# Engineering a nanobody against a bacterial PBP domain-containing protein

The target was a bacterial PBP domain-containing protein: MKRITWLILLFFTSISPVSQAVEVITHPDLKIESLSAIKARNIFSMRSHNWPDGSPVRVYVLSDDNDLHKQFSKQKLGIFPYKLRRVWDRYVFSGTGQAPITVENEDEMIEVISTTKGAIGYANKGSVNVHIIEIR

The starting nanobody, numbered sequentially rather than by an antibody scheme, was: QLQLVESGGGLVQAGGSLRLSCTASGSFTLMGWFRQGPGKEREFVAVIRQSSESTYYVDSVKGRFTISRDNAKNTLYLQMNSLKSEDTAVYYCAAIYISPFGPPFYWGKGTRVTVSS

Predicted structure:
């Protein structure tokens, strides 16, 4: 009787959800290993426009209601998706900046990041043909 | 064919309030207000996203102005409280309809607001 009870408890603990890790990805030619959270926020909010070598940053995002976008915004940038959208809307409407380019899905994200110099975006762990940047 | 018609401008004493209206003949992604004071360039005042009603304001009007909309009337509002002489301007309703061919701006003809001290 006691051994059967322990097996039931172990079975319940094996149902723990698998953690999904979002990774910030860039074009393979970028040699930067990490970004601060502040620098990452500046890039994705479209405040910063150039890499340290002066080349243009090209920012790609999924739609605001996409689950990966929500995860990225909260976990990597530490801000809610609606706050990002609010900043972009101000830039577009006021004529003082631009919104990022929206891609349709994760496969398109990986493709555009792997083939576009200066590109930055995000994807689930295990992406190929891209450079992964750590956000501190 | 897409048109924006402003109303609600006028003469008001400093510290007073005014509400501007802008009636649209169609749907837009972003709508908002600009203003142009005497001898000044046109400046951004406020914007609202029609789908979420998320808003943004220029710092000089935060806490005094409120942008809002009425979906049933397709009307945009700017509630202006605690008015100052520097708020004297022609106020323009503006809108963007985002399309594959670029987001053309649409402008109203403007409504004048004069704040007397």
């Amino acid at each position: 009787m006691k051994r059967i009870t322990w097996l039931i408890l172990l079975f319940f603990t094996s149902i723990s959800p698998v953690s999904q890790a979002v990774e910030v990805i860039t074009h393979p030619d970028l040699k930067i290993e990490s970004l601060s959270a502040i620098k990452a926020r500046n890039i994705f909010s479209m405040r910063s426009h150039n890499w340290p070598d002066g080349s243009p940053v090209r920012v790609y995002v999924l739609s605001d209601d996409n689950d990966l976008h929500k995860q990225f915004s909260k976990q990597k940038l530490g801000i809610f998706p609606y706050k990002l959208r609010r900043v972009w809307d101000r830039y577009v409407f006021s004529g003082t900046g631009q919104a990022p380019i929206t891609v349709e899905n994760e496969d398109e994200m990986i493709e555009v990041i792997s083939t576009t110099k200066g590109a930055i975006g995000y994807a689930n762990k295990g992406s190929v043909n891209v450079h992964i940047i750590e956000i501190r | 064919q897409l048109q924006l018609v402003e109303s609600g401008g006028g003469l008001v004493q400093a510290g007073g309030s005014l509400r501007l209206s802008c009636t649209a003949s169609g749907s837009f992604t972003l709508m908002g207000w600009f203003r142009q004071g005497p001898g000044k360039e046109r400046e951004f005042v406020a914007v609202i996203r029609q789908s979420s009603e998320s808003t943004y304001y220029v710092d000089s009007v935060k806490g005094r102005f409120t942008i809002s909309r009425d979906n049933a009337k397709n009307t945009l509002y700017l509630q202006m409280n605690s008015l100052k002489s520097e708020d004297t301007a022609v106020y323009y309703c503006a809108a963007i309809y985002i399309s594959p061919f670029g987001p053309p701006f649409y402008w109203g003809k403007g409504t004048r607001v004069t704040v007397s001290s």

Every structure and binding outcome here was predicted from a modelled interface, and none was measured.

## Step 1. p.Leu30Tyr and p.Glu53Gly

With p.Leu30Tyr and p.Glu53Gly, the nanobody ranked worse than the starting design, which remained the running best. Leu30 had rested against target Asp89 and Phe93, whereas Glu53 had no consistent partner. The variant could not be placed reliably on the target. Tyrosine may have been too bulky for the leucine site, but the two effects were not separated.

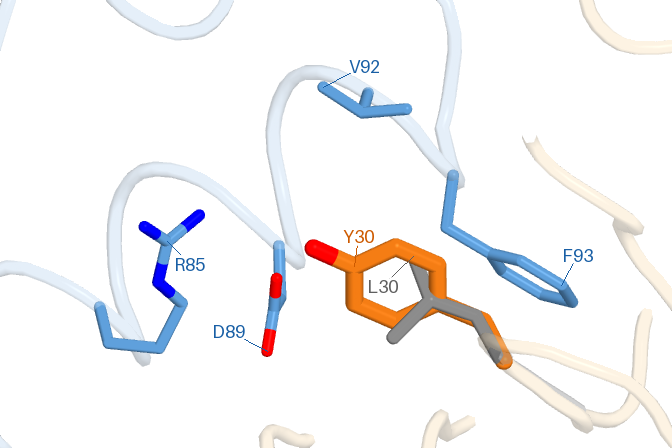
The p.Leu30Tyr variant overlaid on the earlier pose near target Asp89 and Phe93, with the old side chain gray, the new one orange and target residues blue. Dashes in these pictures mark polar contacts in a single prediction; the discussion ignores those that don't recur across predictions.

## Step 2. p.Gly32Thr and p.Ser54Tyr

The pair p.Gly32Thr and p.Ser54Tyr came out behind in the prediction and was dropped. Binder Gly32 had only grazed target Phe93, as Ser54 had target Arg86. Both substitutions added bulk close to the target, which might have caused crowding, although no dependable complex emerged to show it.

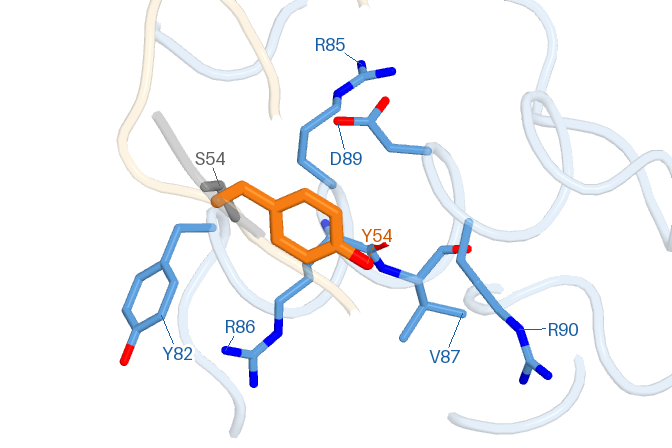
The p.Ser54Tyr substitution on the earlier pose, near target Tyr82, Arg85 and Arg86.

## Step 3. p.Gly32Ile and p.Thr55Pro

A variant carrying p.Gly32Ile and p.Thr55Pro was predicted to bind more weakly and was set aside. Its position on the target was uncertain. Isoleucine introduced a branched side chain near target Phe93, while proline restricted the backbone where Thr55 had brushed target Arg86. Either could have disturbed the fit.

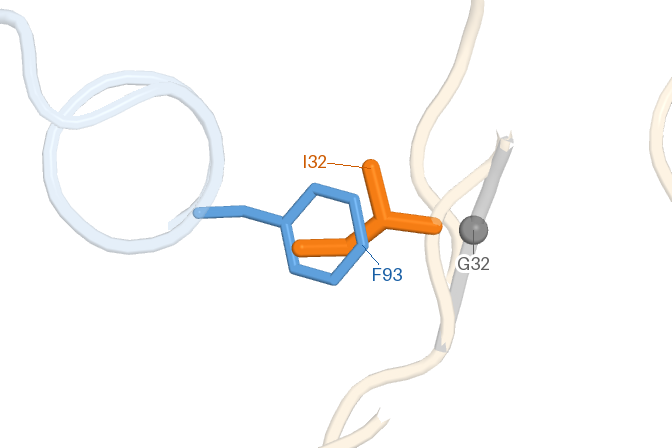
The p.Gly32Ile substitution superimposed on the earlier pose, beside target Phe93.

## Step 4. p.Arg49Tyr

On its own, p.Arg49Tyr ranked worse, leaving the running best unchanged. Binder Arg49 had formed a salt bridge with target Asp89 and lain against target Arg85 despite their shared positive charge. The variant gave no trustworthy binding geometry. Neutral tyrosine could not supply a salt bridge, so that attraction probably mattered more than the nearby repulsion.

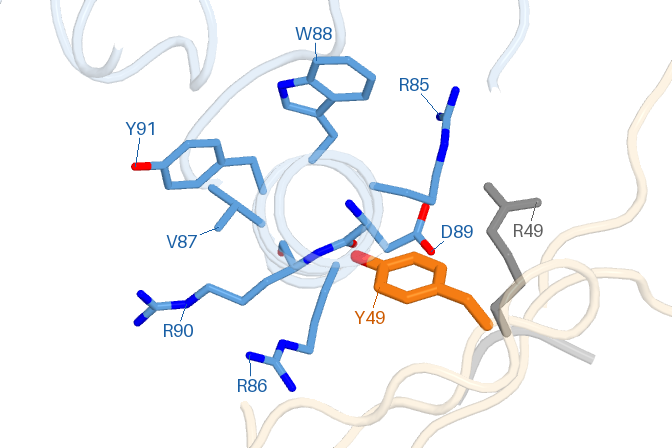
The p.Arg49Tyr substitution on the earlier pose, near target Arg85, Arg86 and Asp89.

## Step 5. p.Ser54Ala

The substitution p.Ser54Ala came out behind in the prediction and was not kept. It removed a hydroxyl group from a residue in marginal contact with target Arg86, and the modelled complex became unreliable. So faint a contact did not explain the result.

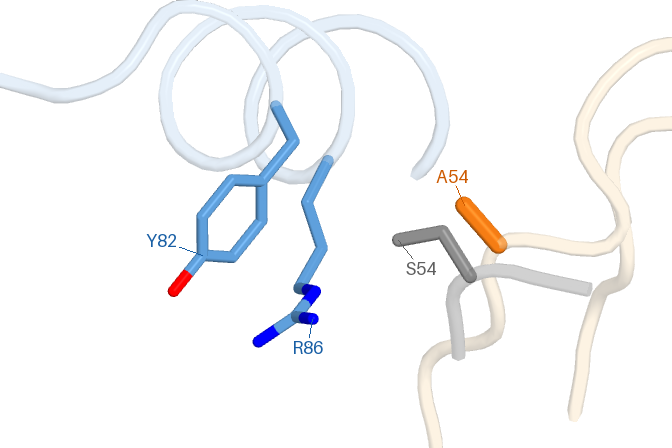
The p.Ser54Ala substitution with target Tyr82 and Arg86.

## Step 6. p.Phe105Arg

With p.Phe105Arg, the nanobody was predicted to bind more tightly and became the running best. Phe105 had packed against target Phe93, but the arginine found no stable partner. Binder Pro104 now met that target ring, while binder Ala94 lost contact with it. This exchange of contacts offered no clear reason for the gain.

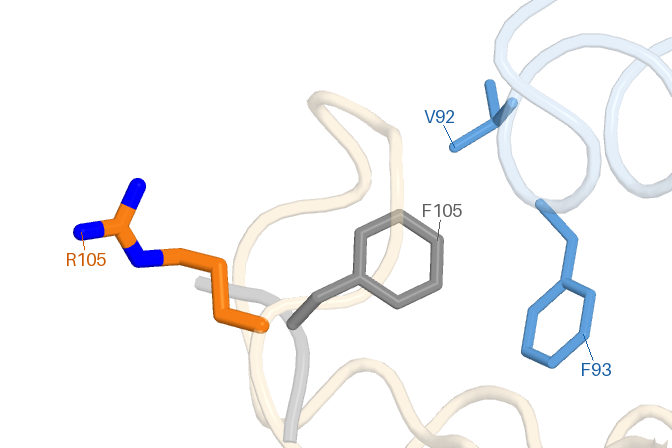
The p.Phe105Arg substitution beside target Val92 and Phe93.

## Step 7. p.Tyr56Asp

Adding p.Tyr56Asp gave a design that ranked better, and it was carried forward with Arg105. Like the tyrosine, Asp56 lay against target Arg86 and Arg90, but it also formed a salt bridge with Arg90. Binder Tyr57 gained a backbone hydrogen bond to the same arginine, and binder Lys62 brought a positive charge close to it. A carboxylate plausibly suited this basic patch well enough to offset that repulsion.

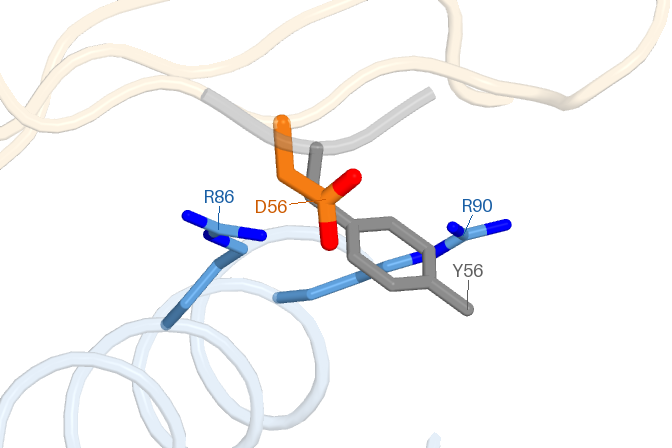
The p.Tyr56Asp substitution with target Arg86 and Arg90.

## Step 8. p.Ser54Ala and p.Asp56Tyr

Combining p.Ser54Ala with p.Asp56Tyr put the design far behind in the prediction, and neither was retained. Tyr56 still touched target Arg86 and Arg90, but Arg90 lost both its salt bridge and its hydrogen bond to binder Tyr57. Ala54 had no consistent contact. A new backbone hydrogen bond from binder Thr55 to target Arg86 apparently did not compensate, nor did the separation of binder Lys62 from Arg90.

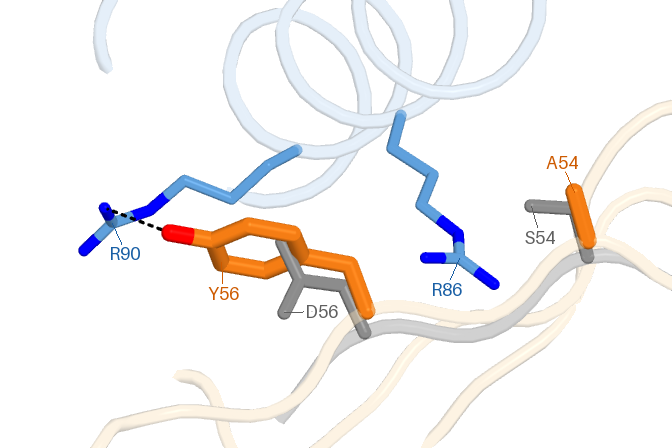
The p.Asp56Tyr and p.Ser54Ala substitutions near target Arg86 and Arg90.

## Step 9. p.Gln50Leu and p.Pro103Gln

Together, p.Gln50Leu and p.Pro103Gln ranked far better, and both joined the running best. Binder position 50 made no lasting target contact before or after. Pro103 had skimmed target Val92, Phe93 and Gly95, whereas Gln103 skimmed only Val92.

The larger changes lay elsewhere. Binder Arg105 now donated hydrogen bonds to the backbone of target Val92 and Phe93, near the end of a helix, where carbonyl groups are often available. Binder Ala94 also replaced Pro104 against Phe93. Removing a rigid proline may have let the loop reposition Arg105, but neither substitution was tested alone, so the gain belonged to the pair.

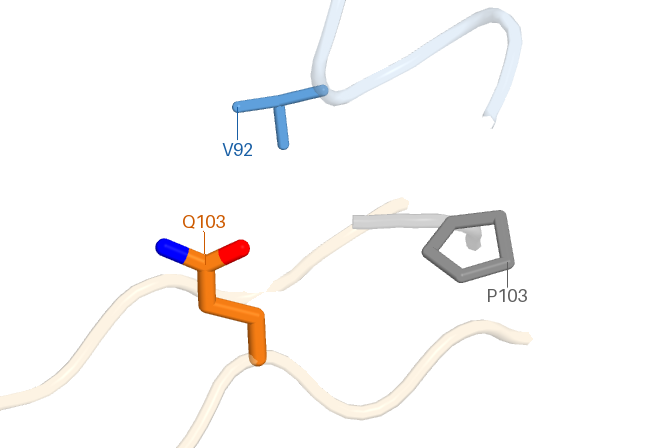
The p.Pro103Gln substitution near target Val92, with the old binder overlaid on the new pose.

## Step 10. p.Leu30Tyr and p.Ile96Val

The variant with p.Leu30Tyr and p.Ile96Val was predicted to bind far more weakly and was discarded. Tyr30 kept the leucine's contacts with target Asp89, Val92 and Phe93 and added a hydrogen bond to Asp89. The shorter Val96 still reached Phe93 but lost Val92, and binder Asp56 stopped packing against target Arg90. Poorer packing may have outweighed the extra hydrogen bond.

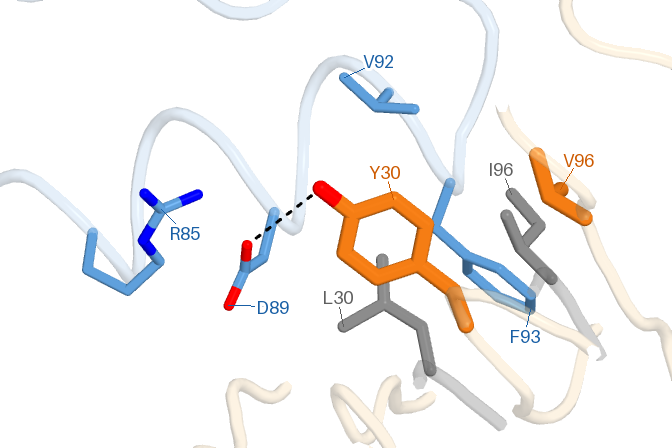
The p.Leu30Tyr and p.Ile96Val substitutions with target Asp89, Val92 and Phe93.

## Step 11. p.Arg49Trp and p.Thr55Leu

The combination of p.Arg49Trp and p.Thr55Leu ranked far worse, so the running best stood. Trp49 spread across target Arg86, Asp89 and Arg90, replacing the Asp89 salt bridge with a hydrogen bond. Leu55 made a backbone hydrogen bond to Arg86, and binder Gln103 settled against target Val92. However, binder Leu30 lost Val92, Asp56 lost Arg86, and Tyr57 lost its bond to Arg90. The large indole may have displaced its neighbours, although Leu55 could also have contributed.

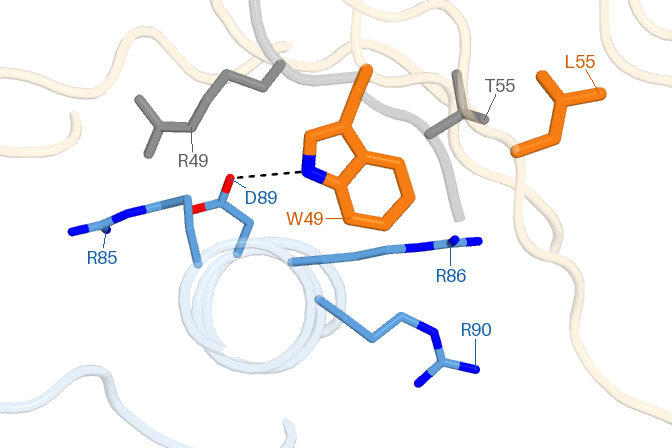
The p.Arg49Trp and p.Thr55Leu substitutions with target Arg85, Arg86, Asp89 and Arg90.

## Step 12. p.Ser54Ala and p.Asp56Tyr

Repeated in the design containing Leu50 and Gln103, p.Ser54Ala and p.Asp56Tyr came out far behind in the prediction and were dropped. Binder position 54 gave up its light touch on target Arg86, and target Arg90 again lost its salt bridge and its bond to the binder's Tyr57 backbone. The intervening changes had apparently not made these interactions dispensable.

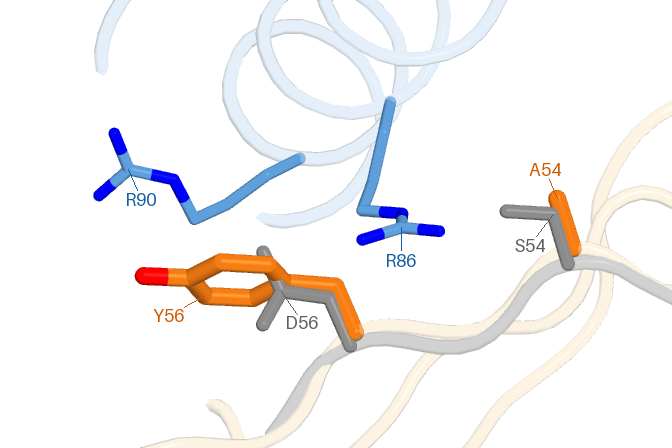
The p.Asp56Tyr and p.Ser54Ala pair beside target Arg86 and Arg90.

## Step 13. p.Gly32Asp

The single substitution p.Gly32Asp ranked far worse and was rejected. The glycine had sat at the edge of target Phe93, and the variant had no reliable placement. A carboxylate could have been costly to bury beside that ring, or there may have been no room for a side chain.

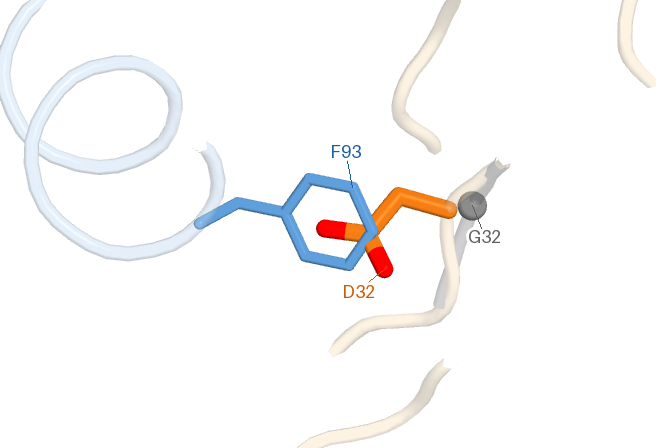
The p.Gly32Asp substitution on the earlier pose, beside target Phe93.

## Step 14. p.Gly32Tyr

With p.Gly32Tyr, the nanobody was predicted to bind far more weakly, and glycine stayed. Tyrosine could in principle have stacked with target Phe93, yet no convincing complex was obtained. This suggested that charge alone did not account for the aspartate result.

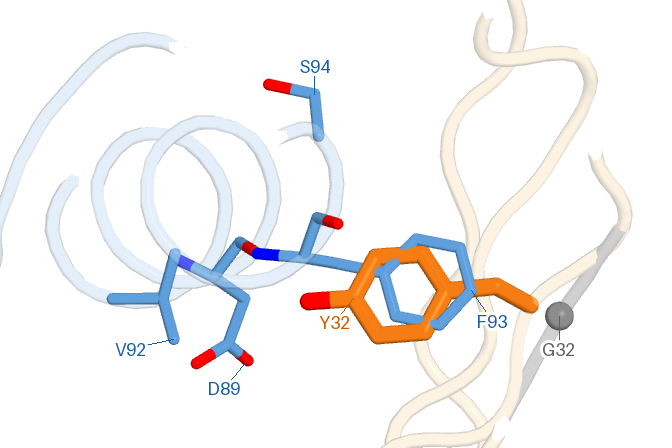
The p.Gly32Tyr substitution on the earlier pose, near target Asp89, Val92, Phe93 and Ser94.

## Step 15. p.Gly32Met

Introducing p.Gly32Met left the design far behind in the prediction, and it was not adopted. Even this flexible, nonpolar side chain left the binding arrangement unresolved. Counting threonine and isoleucine in the earlier pairs, every replacement tried for binder Gly32 had done the same. Glycine probably left space for target Phe93 or preserved the nanobody's local structure.

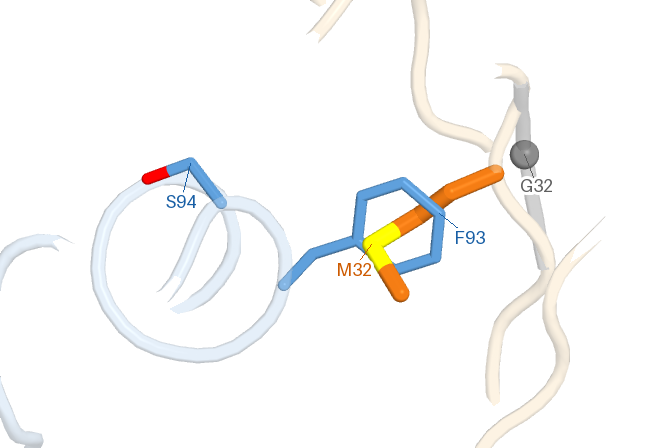
The p.Gly32Met substitution on the earlier pose, with target Phe93 and Ser94.

## Step 16. p.Ile96Ala

The substitution p.Ile96Ala ranked far worse, so isoleucine was retained. Ile96 had pressed against target Val92 and Phe93, whereas alanine scarcely reached Phe93. Binder Ile98 and Gln103 gained contact with Val92, but binder Arg105 lost its hydrogen bond to that residue's backbone. Consistent with the valine variant in step 10, this site appeared to need the full reach of isoleucine.

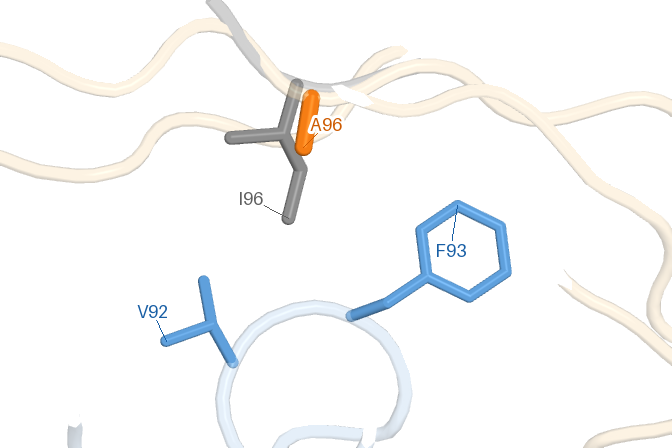
The p.Ile96Ala substitution beside target Val92 and Phe93.

## Step 17. p.Asp56Tyr

Carrying p.Asp56Tyr alone, the design was predicted to bind more weakly, and Asp56 was kept. Tyrosine maintained the packing against target Arg86 and Arg90 but offered Arg90 a hydrogen bond in place of a salt bridge, and the backbone bond from binder Tyr57 disappeared. The setback was smaller than in step 12, which implied that p.Ser54Ala had added a cost of its own there.

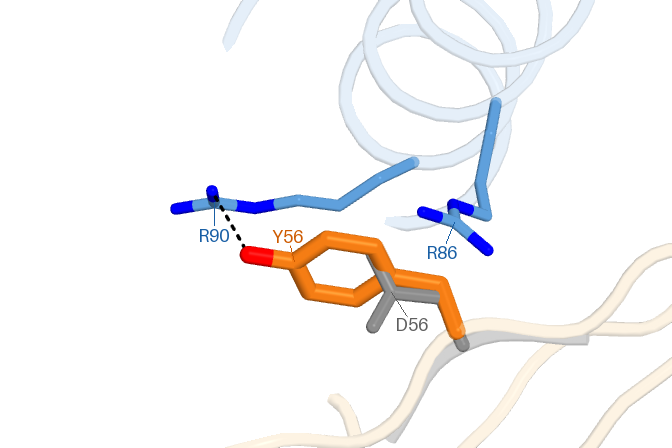
The p.Asp56Tyr substitution with target Arg86 and Arg90.

## The final design and the target's preferences

The best design overall carried p.Gln50Leu, p.Tyr56Asp, p.Pro103Gln and p.Phe105Arg. It ranked far better than the start, and its interface was predicted with confidence.

Its sequence was: QLQLVESGGGLVQAGGSLRLSCTASGSFTLMGWFRQGPGKEREFVAVIRLSSESTDYVDSVKGRFTISRDNAKNTLYLQMNSLKSEDTAVYYCAAIYISPFGQPRYWGKGTRVTVSS

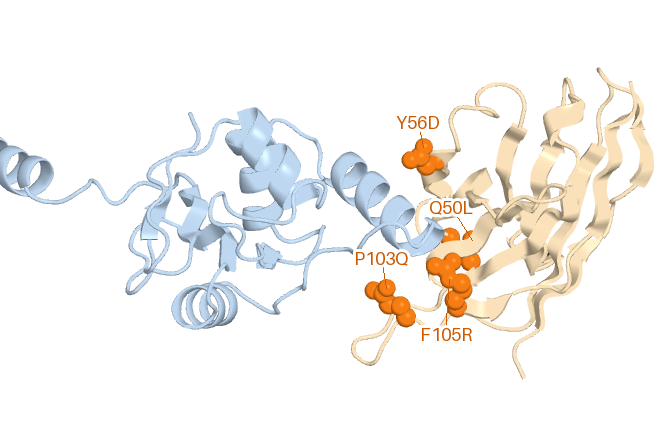
The final complex, with the target pale blue, the binder pale orange and the side chains that differ from the start as orange spheres.

The predictions favored a hydrophobic cradle for target Phe93, built from binder Leu30, Phe34, Phe44, Val47, Ala94 and Ile96, with glycine at position 32. Leu30 and Ile96 also covered target Val92. Positions 34, 44, 47 and 94 were never varied, so their roles rested on modelled contacts alone.

Along the same target helix, the predictions favored complementary charges: binder Arg49 opposite target Asp89, and binder Asp56 opposite target Arg90, supported by the binder's Tyr57 backbone. They also favored binder Arg105, which bonded to the target backbone once Leu50 and Gln103 were both present.

The changes to avoid in the binder, according to the predictions, were adding a side chain at position 32, shortening Ile96, replacing Ser54, and exchanging either salt-bridging residue for an aromatic one. Tyrosine at position 30 was also disfavored, although it was tested only in pairs.